# Shaping a minibinder against an anti-sigma factor antagonist

The starting design is a 67-residue minibinder with three helices. Its target is an anti-sigma factor antagonist from Actinomycetota, possibly just one domain of the protein.

Target sequence: MAEAMGSDWRPGMSNSEKAPFAISAERRDGVARIHAHGELDLETVPLLERALEAVDQLELTRVVLDFRDLRFVDSTGVHAILRAHTRATENGSVLVVVNSSENVRKVFELTRTDYLFQITSDDPIEAQSDRGPDWVPIAIPETTDG

Starting binder: SKIYRRYDKEPFLEMLEELEGLSEKELRDEFREKLEKIEELSEEEKKRIRKAFNNMLKDVFEFRKKQ

The predicted pose of the binder on its target:
Amino acid sequence: MAEAMGSDWRPGMSNSEKAPFAISAERRDGVARIHAHGELDLETVPLLERALEAVDQLELTRVVLDFRDLRFVDSTGVHAILRAHTRATENGSVLVVVNSSENVRKVFELTRTDYLFQITSDDPIEAQSDRGPDWVPIAIPETTDG
Amino acid sequence: SKIYRRYDKEPFLEMLEELEGLSEKELRDEFREKLEKIEELSEEEKKRIRKAFNNMLKDVFEFRKKQ
Repeated sequence: MAEAMGSDWRPGMSNSEKAPFAISAERRDGVARIHAHGELDLETVPLLERALEAVDQLELTRVVLDFRDLRFVDSTGVHAILRAHTRATENGSVLVVVNSSENVRKVFELTRTDYLFQITSDDPIEAQSDRGPDWVPIAIPETTDG
Repeated sequence: SKIYRRYDKEPFLEMLEELEGLSEKELRDEFREKLEKIEELSEEEKKRIRKAFNNMLKDVFEFRKKQ
């Protein structure tokens, strides 16, 4: 598995010196899960979009955006999620956002996007099974510009 | 980045139409007012969110002028 960009977290970092953004993707059956850590904003949205593009190529029936480890999202991040939802709908798949933080939830409500895609506090797949098949990593290309 | 240049069917643009033709200034002011009431967000987080929203809104209205 490739290391996520900005993995310079060190022991002893204060809460104000937050770990950098990290993203990974994995699949199991017809489901993809993208896990993001850190802050989703203008600088990091391209990383999410790259992960979504890799997942989209697999034509799966469900995409889970696991944002339980995000500590911040702004309107740019919400917009990227909305575009992902629109593409999922056009492709006949379902996008689910997993979130447990109040500040992130409030940003979804502020932008009136909470009604457009499924948002849950628990990953329904993890809640259903503690012994499902193993997740298989999805390679996220570092860049596609030639 | 390139994705943000397709606003004609964007969910963000549809959200703006739900607000029934408010001007760019009215949308910005309404967003700021609601954002300032959210106690779960720090003042720094509110500043970042407001800035991001204003930038996106500016891009949307510039896109609409090209149509």

Binder helix 1 lies along the target's His79, Thr86 and Tyr115. Helix 2 meets the target's Leu110 and Arg112, the following loop passes its Asn103 and Lys106, and helix 3 covers its Phe72, Asp74 and Ser75.

All structures and binding effects here are computed, not measured. Each design mutates the binder of the best design so far and is compared with it.

## The loop and its flanking helices

Does the binder attach better after mutating loop residue Glu40 to Tyr?

No, it is predicted to attach less well, and the mutation is dropped. Glu40 rests against the target's Glu102, Asn103 and Lys106. Removing a negative charge near Glu102 might seem helpful, but the Tyr design has no reliable pose, so its contacts cannot be interpreted.

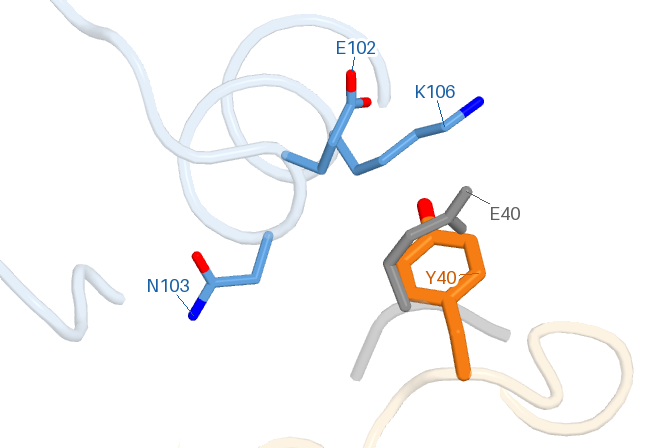
Glu40 to Tyr, overlaid on the earlier pose near target Glu102, Asn103 and Lys106, with the old side chain gray, the new one orange and target residues blue. Each close-up shows one of several predicted models, with close polar atoms joined by dashes; the text counts only contacts that most of the models share.

Could Ala52 to Ser, in helix 3, cost the binder some grip?

No, the predicted grip tightens, making this the best design so far. Ser keeps Ala's contact with the target's Asp74 and adds hydrogen bonding to its Ser75, including the backbone. A small hydroxyl seems to suit this polar spot.

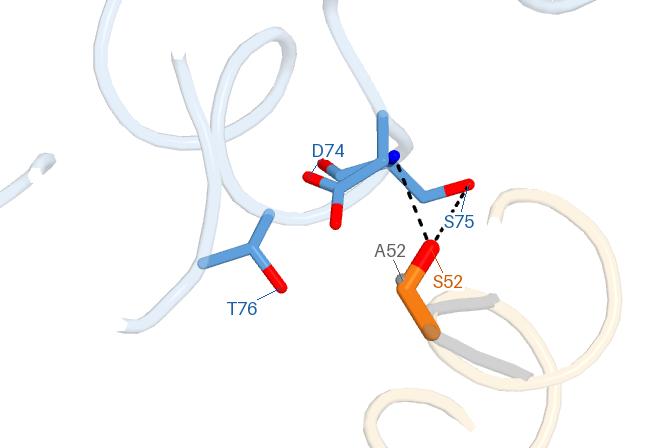
Ala52 to Ser beside target Asp74, Ser75 and Thr76.

Should Leu19 to Trp in helix 1, together with Glu45 to Asp and Ile49 to Leu in helix 3, be avoided?

No, the combination boosts predicted binding and is kept. Trp19 only grazes the target's Thr111 and Arg112, whereas Leu19 lay against Arg112. Asp45 stays on the target's Phe72, and Leu49 keeps Phe72 and Asp74 while also reaching the nonpolar Val107. The pose shifts, pairing binder Glu40 with target Lys106 but costing Ser52 part of its hydrogen bonding. No single mutation can take the credit.

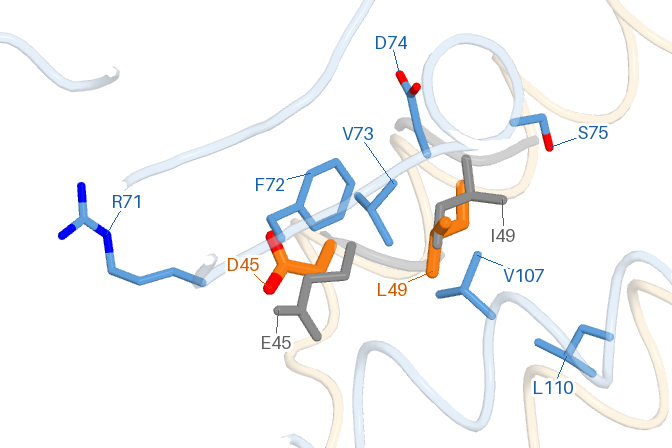
Ile49 to Leu and Glu45 to Asp near target Phe72, Asp74 and Val107.

## Helix 1 and the Arg112 edge

Does Tyr4 to Arg, early in helix 1, make the binder attach better?

Yes, it attaches better in the prediction, and Arg4 is carried forward. Neither side chain steadily touches the target, so direct contacts do not explain the gain. Elsewhere, binder Trp19 gains a hydrogen bond to the backbone of target Arg112.

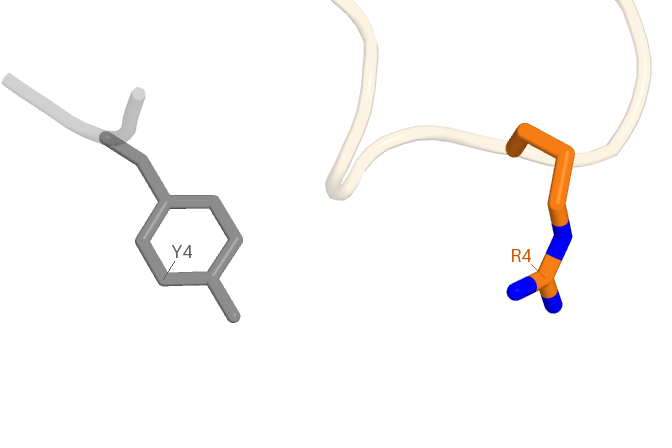
Tyr4 to Arg, with the old binder overlaid on the new pose and no target residue near enough to draw.

Could Glu18 to Leu, late in helix 1, weaken the binder's hold?

Yes, the modelled hold loosens, so Glu18 stays. Glu lies against the target's Tyr115 and Leu116, while Leu keeps only Leu116. The branched, nonpolar side chain may cover this edge less well.

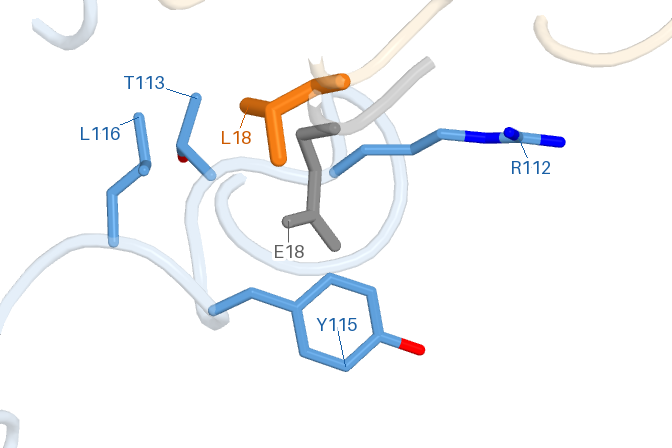
Glu18 to Leu near target Tyr115 and Leu116.

Is Asp8 to Asn, in helix 1, a mutation to avoid?

Not necessarily; it is predicted to be neutral and is not adopted. Asp has no lasting target contact here, and Asn merely brushes the target's Arg83, so little seems to depend on this charge in this design.

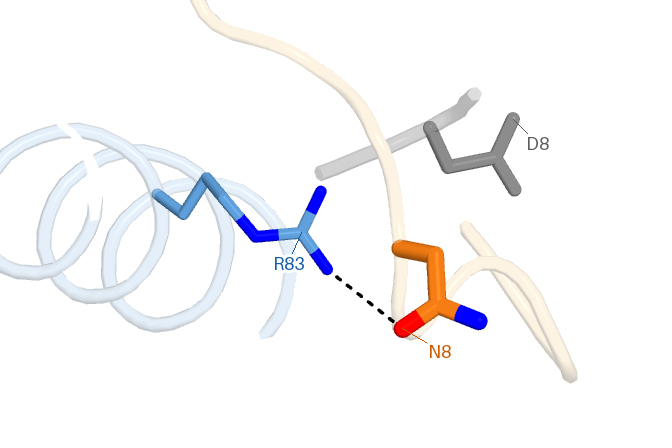
Asp8 to Asn near target Arg83, with the old binder overlaid on the new pose.

Does the binder attach better with Glu14 to Gln, midway along helix 1?

No, it is expected to attach less well, so Glu14 remains. Glu lightly touches the target's His85, Thr86 and Leu116, while Gln hydrogen bonds to Thr86. However, binder Lys9 loses its salt bridge to target Glu90, and binder Glu10 and Trp19 lose hydrogen bonds. One new bond does not guarantee a better interface.

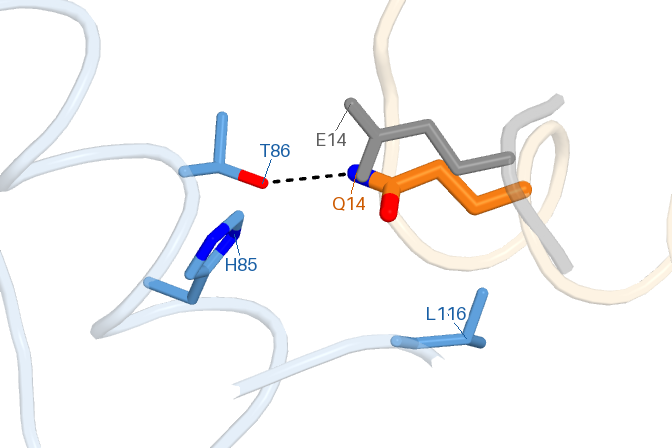
Glu14 to Gln near target His85, Thr86 and Leu116.

Could Glu30 to Gln, in helix 2, cost the binder some grip?

Yes, the computed grip loosens, and the mutation is discarded. Glu forms a salt bridge with the target's Arg112, which uncharged Gln hardly reaches. Binder Trp19 and Leu22 also lose contacts with Arg112, suggesting that the charge pair organizes this corner.

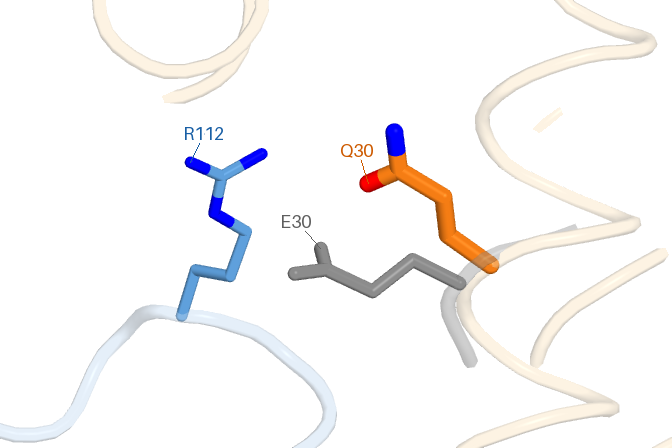
Glu30 to Gln beside target Arg112.

Should Pro11 to Ala with Met15 to Leu, both in helix 1, be avoided?

No, predicted binding rises, and this becomes the best design so far. Ala11 keeps Pro's contacts with the target's Leu82 and Arg83 but leaves His79. Leu15 keeps Met's contact with Leu82 but leaves Leu116. Binder Arg4 and Arg6 gain salt bridges to target Glu49 and Glu90, respectively, although Lys9's bridge and hydrogen bonds from Glu10 and Trp19 disappear. Replacing proline may let the helix settle better, but the two mutations are not tested separately.

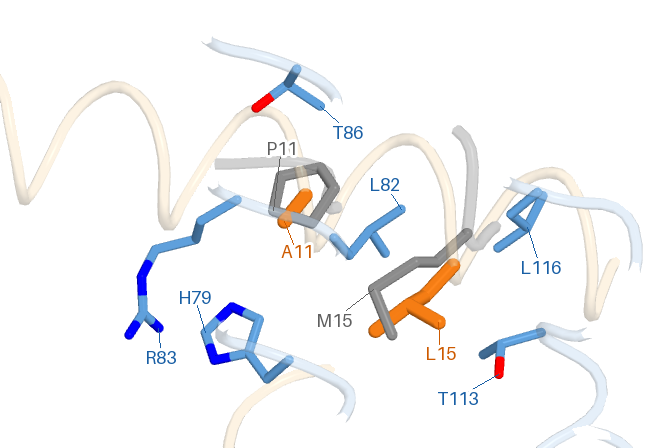
Pro11 to Ala and Met15 to Leu near target His79, Leu82, Arg83 and Leu116.

## Around the target's Lys106 and Leu110

On this newer background, does Glu40 to Tyr help the binder attach?

No, it is predicted to attach far less well and is dropped. Glu40 now forms a salt bridge with the target's Lys106. Tyr finds no steady contact, and the binder takes a different pose.

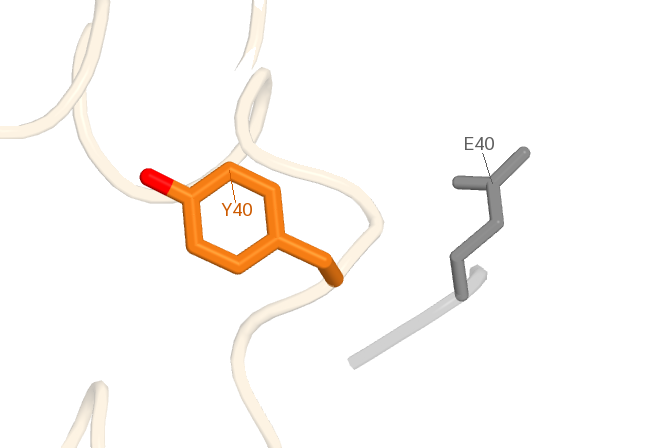
Glu40 to Tyr, with the old binder overlaid on the new pose and no target residue within drawing range.

Could Phe31 to Tyr, in helix 2, loosen the grip?

No, the predicted grip stays about as before, and Phe31 is retained. Both rings sit against the target's Leu110, and the hydroxyl adds no evident interaction.

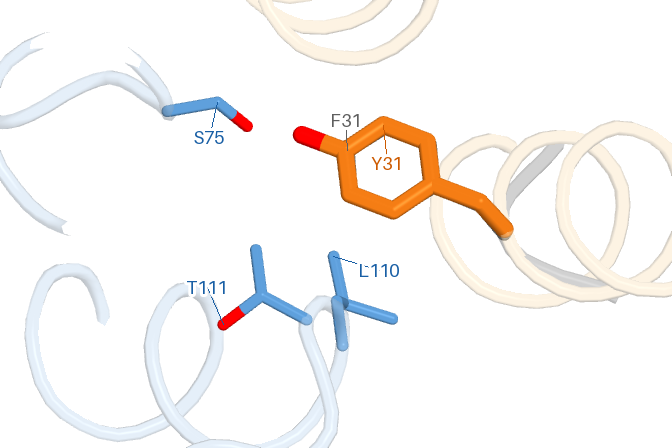
Phe31 to Tyr near target Leu110 and Thr111.

Should Arg6 to Tyr in helix 1, combined with Glu40 to Tyr, be avoided?

Yes, predicted binding drops sharply, and neither is kept. The mutations remove the charges that pair with the target's Glu90 and Lys106, and no trustworthy pose emerges. Tyr40 already fares badly alone, so the effect of Tyr6 is unclear.

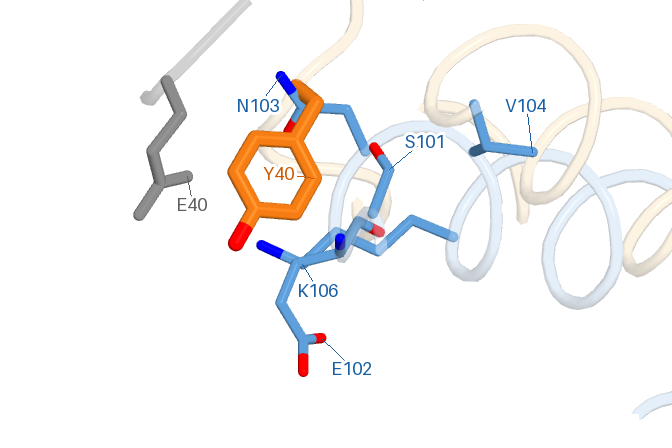
Glu40 to Tyr, overlaid on the earlier pose near target Glu102, Asn103 and Lys106.

## The central faces of helices 1 and 2

Does the binder attach better after Phe12 to Asn, in helix 1?

Yes, it is predicted to attach better, making this the best design so far. Phe leans on the target's His79, whereas Asn hydrogen bonds to it. Binder Met56 also regains contact with His79, and Ile3 reaches target Glu53. The histidine seems to suit a compact polar partner better than a bulky ring.

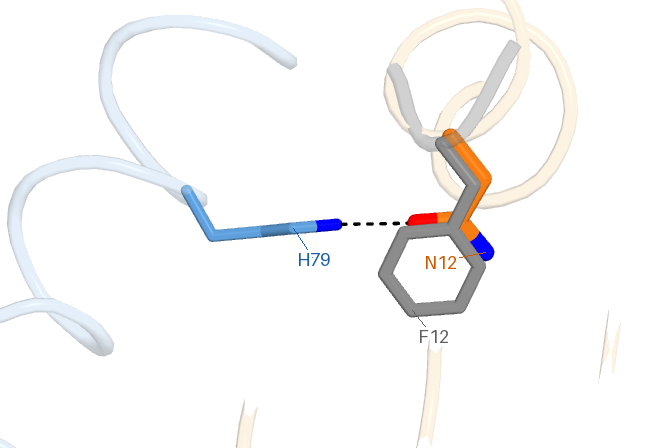
Phe12 to Asn beside target His79.

Could Glu14 to Ile with Trp19 to Tyr, both in helix 1, cost some grip?

No, the modelled grip is much the same, and the pair is not adopted. Position 14 trades the target's Thr86 for its nonpolar Leu82 and Leu116. Like Trp, Tyr19 lies against the target's Arg112 and hydrogen bonds to its Thr111 backbone. Binder Ser1 and Ile3 lose touch with target Glu53, so gains and losses may cancel.

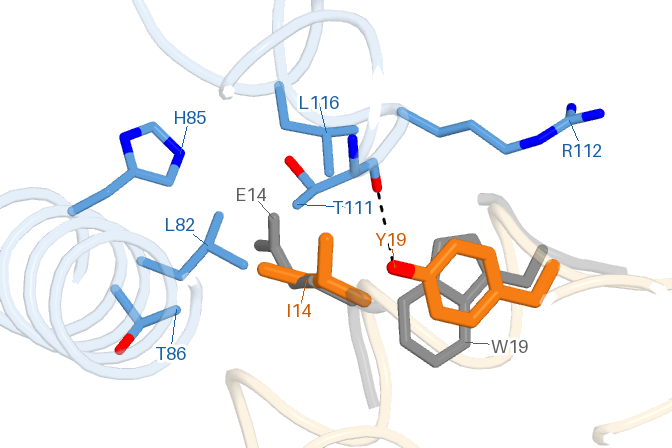
Glu14 to Ile and Trp19 to Tyr near target Leu82, Thr86, Thr111, Arg112 and Leu116.

Should Glu10 to Asn, in helix 1, be avoided?

Not necessarily; the prediction is neutral, and Glu10 stays. Asn keeps the contact with the target's Thr86 and replaces a like-charge encounter with its Glu90 by a hydrogen bond. Binder Ser1 and Ile3 again leave target Glu53, perhaps offsetting that benefit.

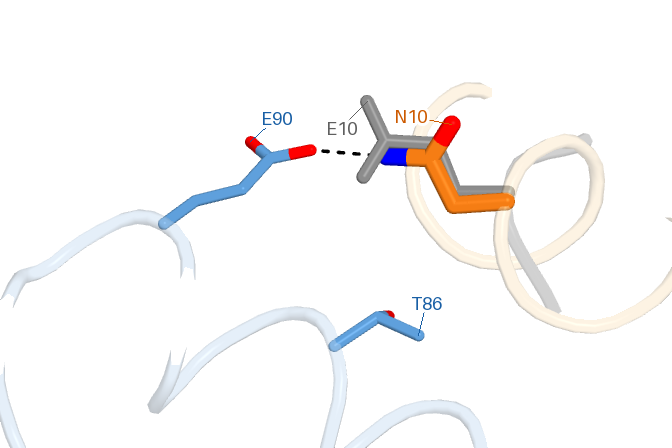
Glu10 to Asn near target Thr86 and Glu90.

With Asn12 in place, does Phe31 to Tyr improve attachment?

No, predicted attachment is about as before, so Phe31 remains. Either ring rests on the target's Leu110. Binder Ser52 gains hydrogen bonds to target Asp74 and the Thr76 backbone while Ser1 loses its bond to target Glu53, with no apparent net benefit.

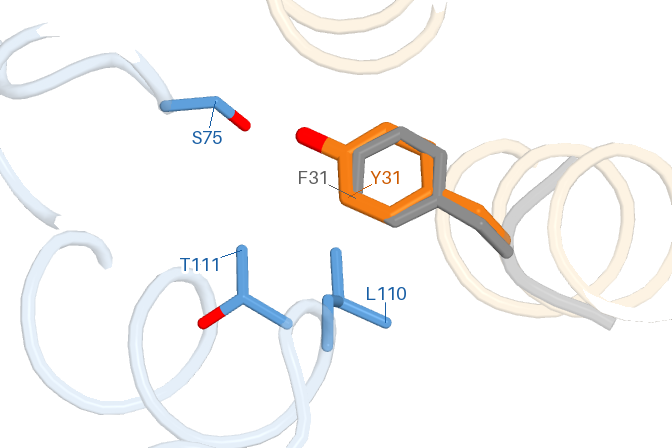
Phe31 to Tyr beside target Ser75, Leu110 and Thr111.

Could Leu15 to Val, in helix 1, cost the binder some grip?

Yes, the predicted grip loosens, and Leu15 is kept. Leu nestles against the target's Leu82, while Val only skims Leu82 and Leu116. Val is probably too short for this site, and it also favors helices less.

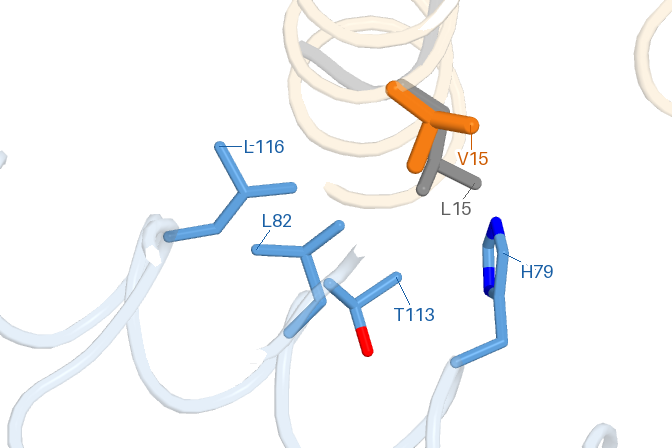
Leu15 to Val near target Leu82 and Leu116.

## What this target wants

The best design overall is the one that introduces Asn12, and it is predicted to bind far better than the start, with a confidently modelled interface. It carries Tyr4 to Arg, Pro11 to Ala, Phe12 to Asn, Met15 to Leu, Leu19 to Trp, Glu45 to Asp, Ile49 to Leu and Ala52 to Ser.

Final binder: SKIRRRYDKEANLELLEEWEGLSEKELRDEFREKLEKIEELSEEDKKRLRKSFNNMLKDVFEFRKKQ

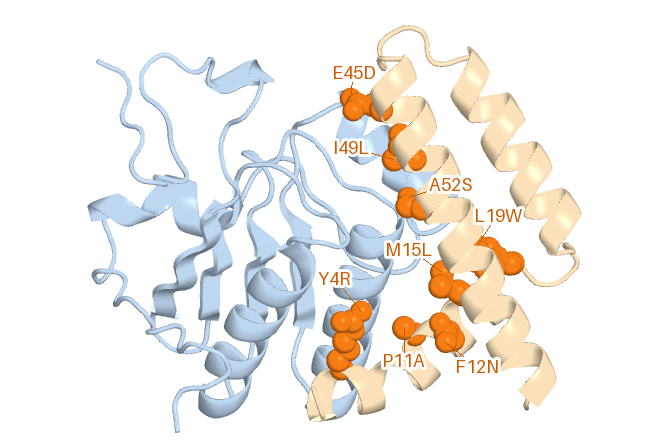
The whole final complex, with the target pale blue, the binder pale orange and side chains that differ from the start as orange spheres.

The predictions favor nonpolar side chains with enough reach at the target's hydrophobic patches: binder Leu15 on Leu82, an aromatic ring at 31 on Leu110, and Leu49 on Phe72 and Val107. At polar sites they favor small hydrogen-bonding partners, with binder Ser52 at target Ser75 and binder Asn12 at target His79.

They also favor complementary charges. Binder Glu30 and Glu40 pair with target Arg112 and Lys106, while binder Arg4 and Arg6 pair with target Glu49 and Glu90. Ala11 and Trp19 belong to favored combinations, though their individual worth is unresolved.

The predictions argue most strongly against Tyr at binder position 40, and also against Gln at 14 or 30, Leu at 18 and Val at 15.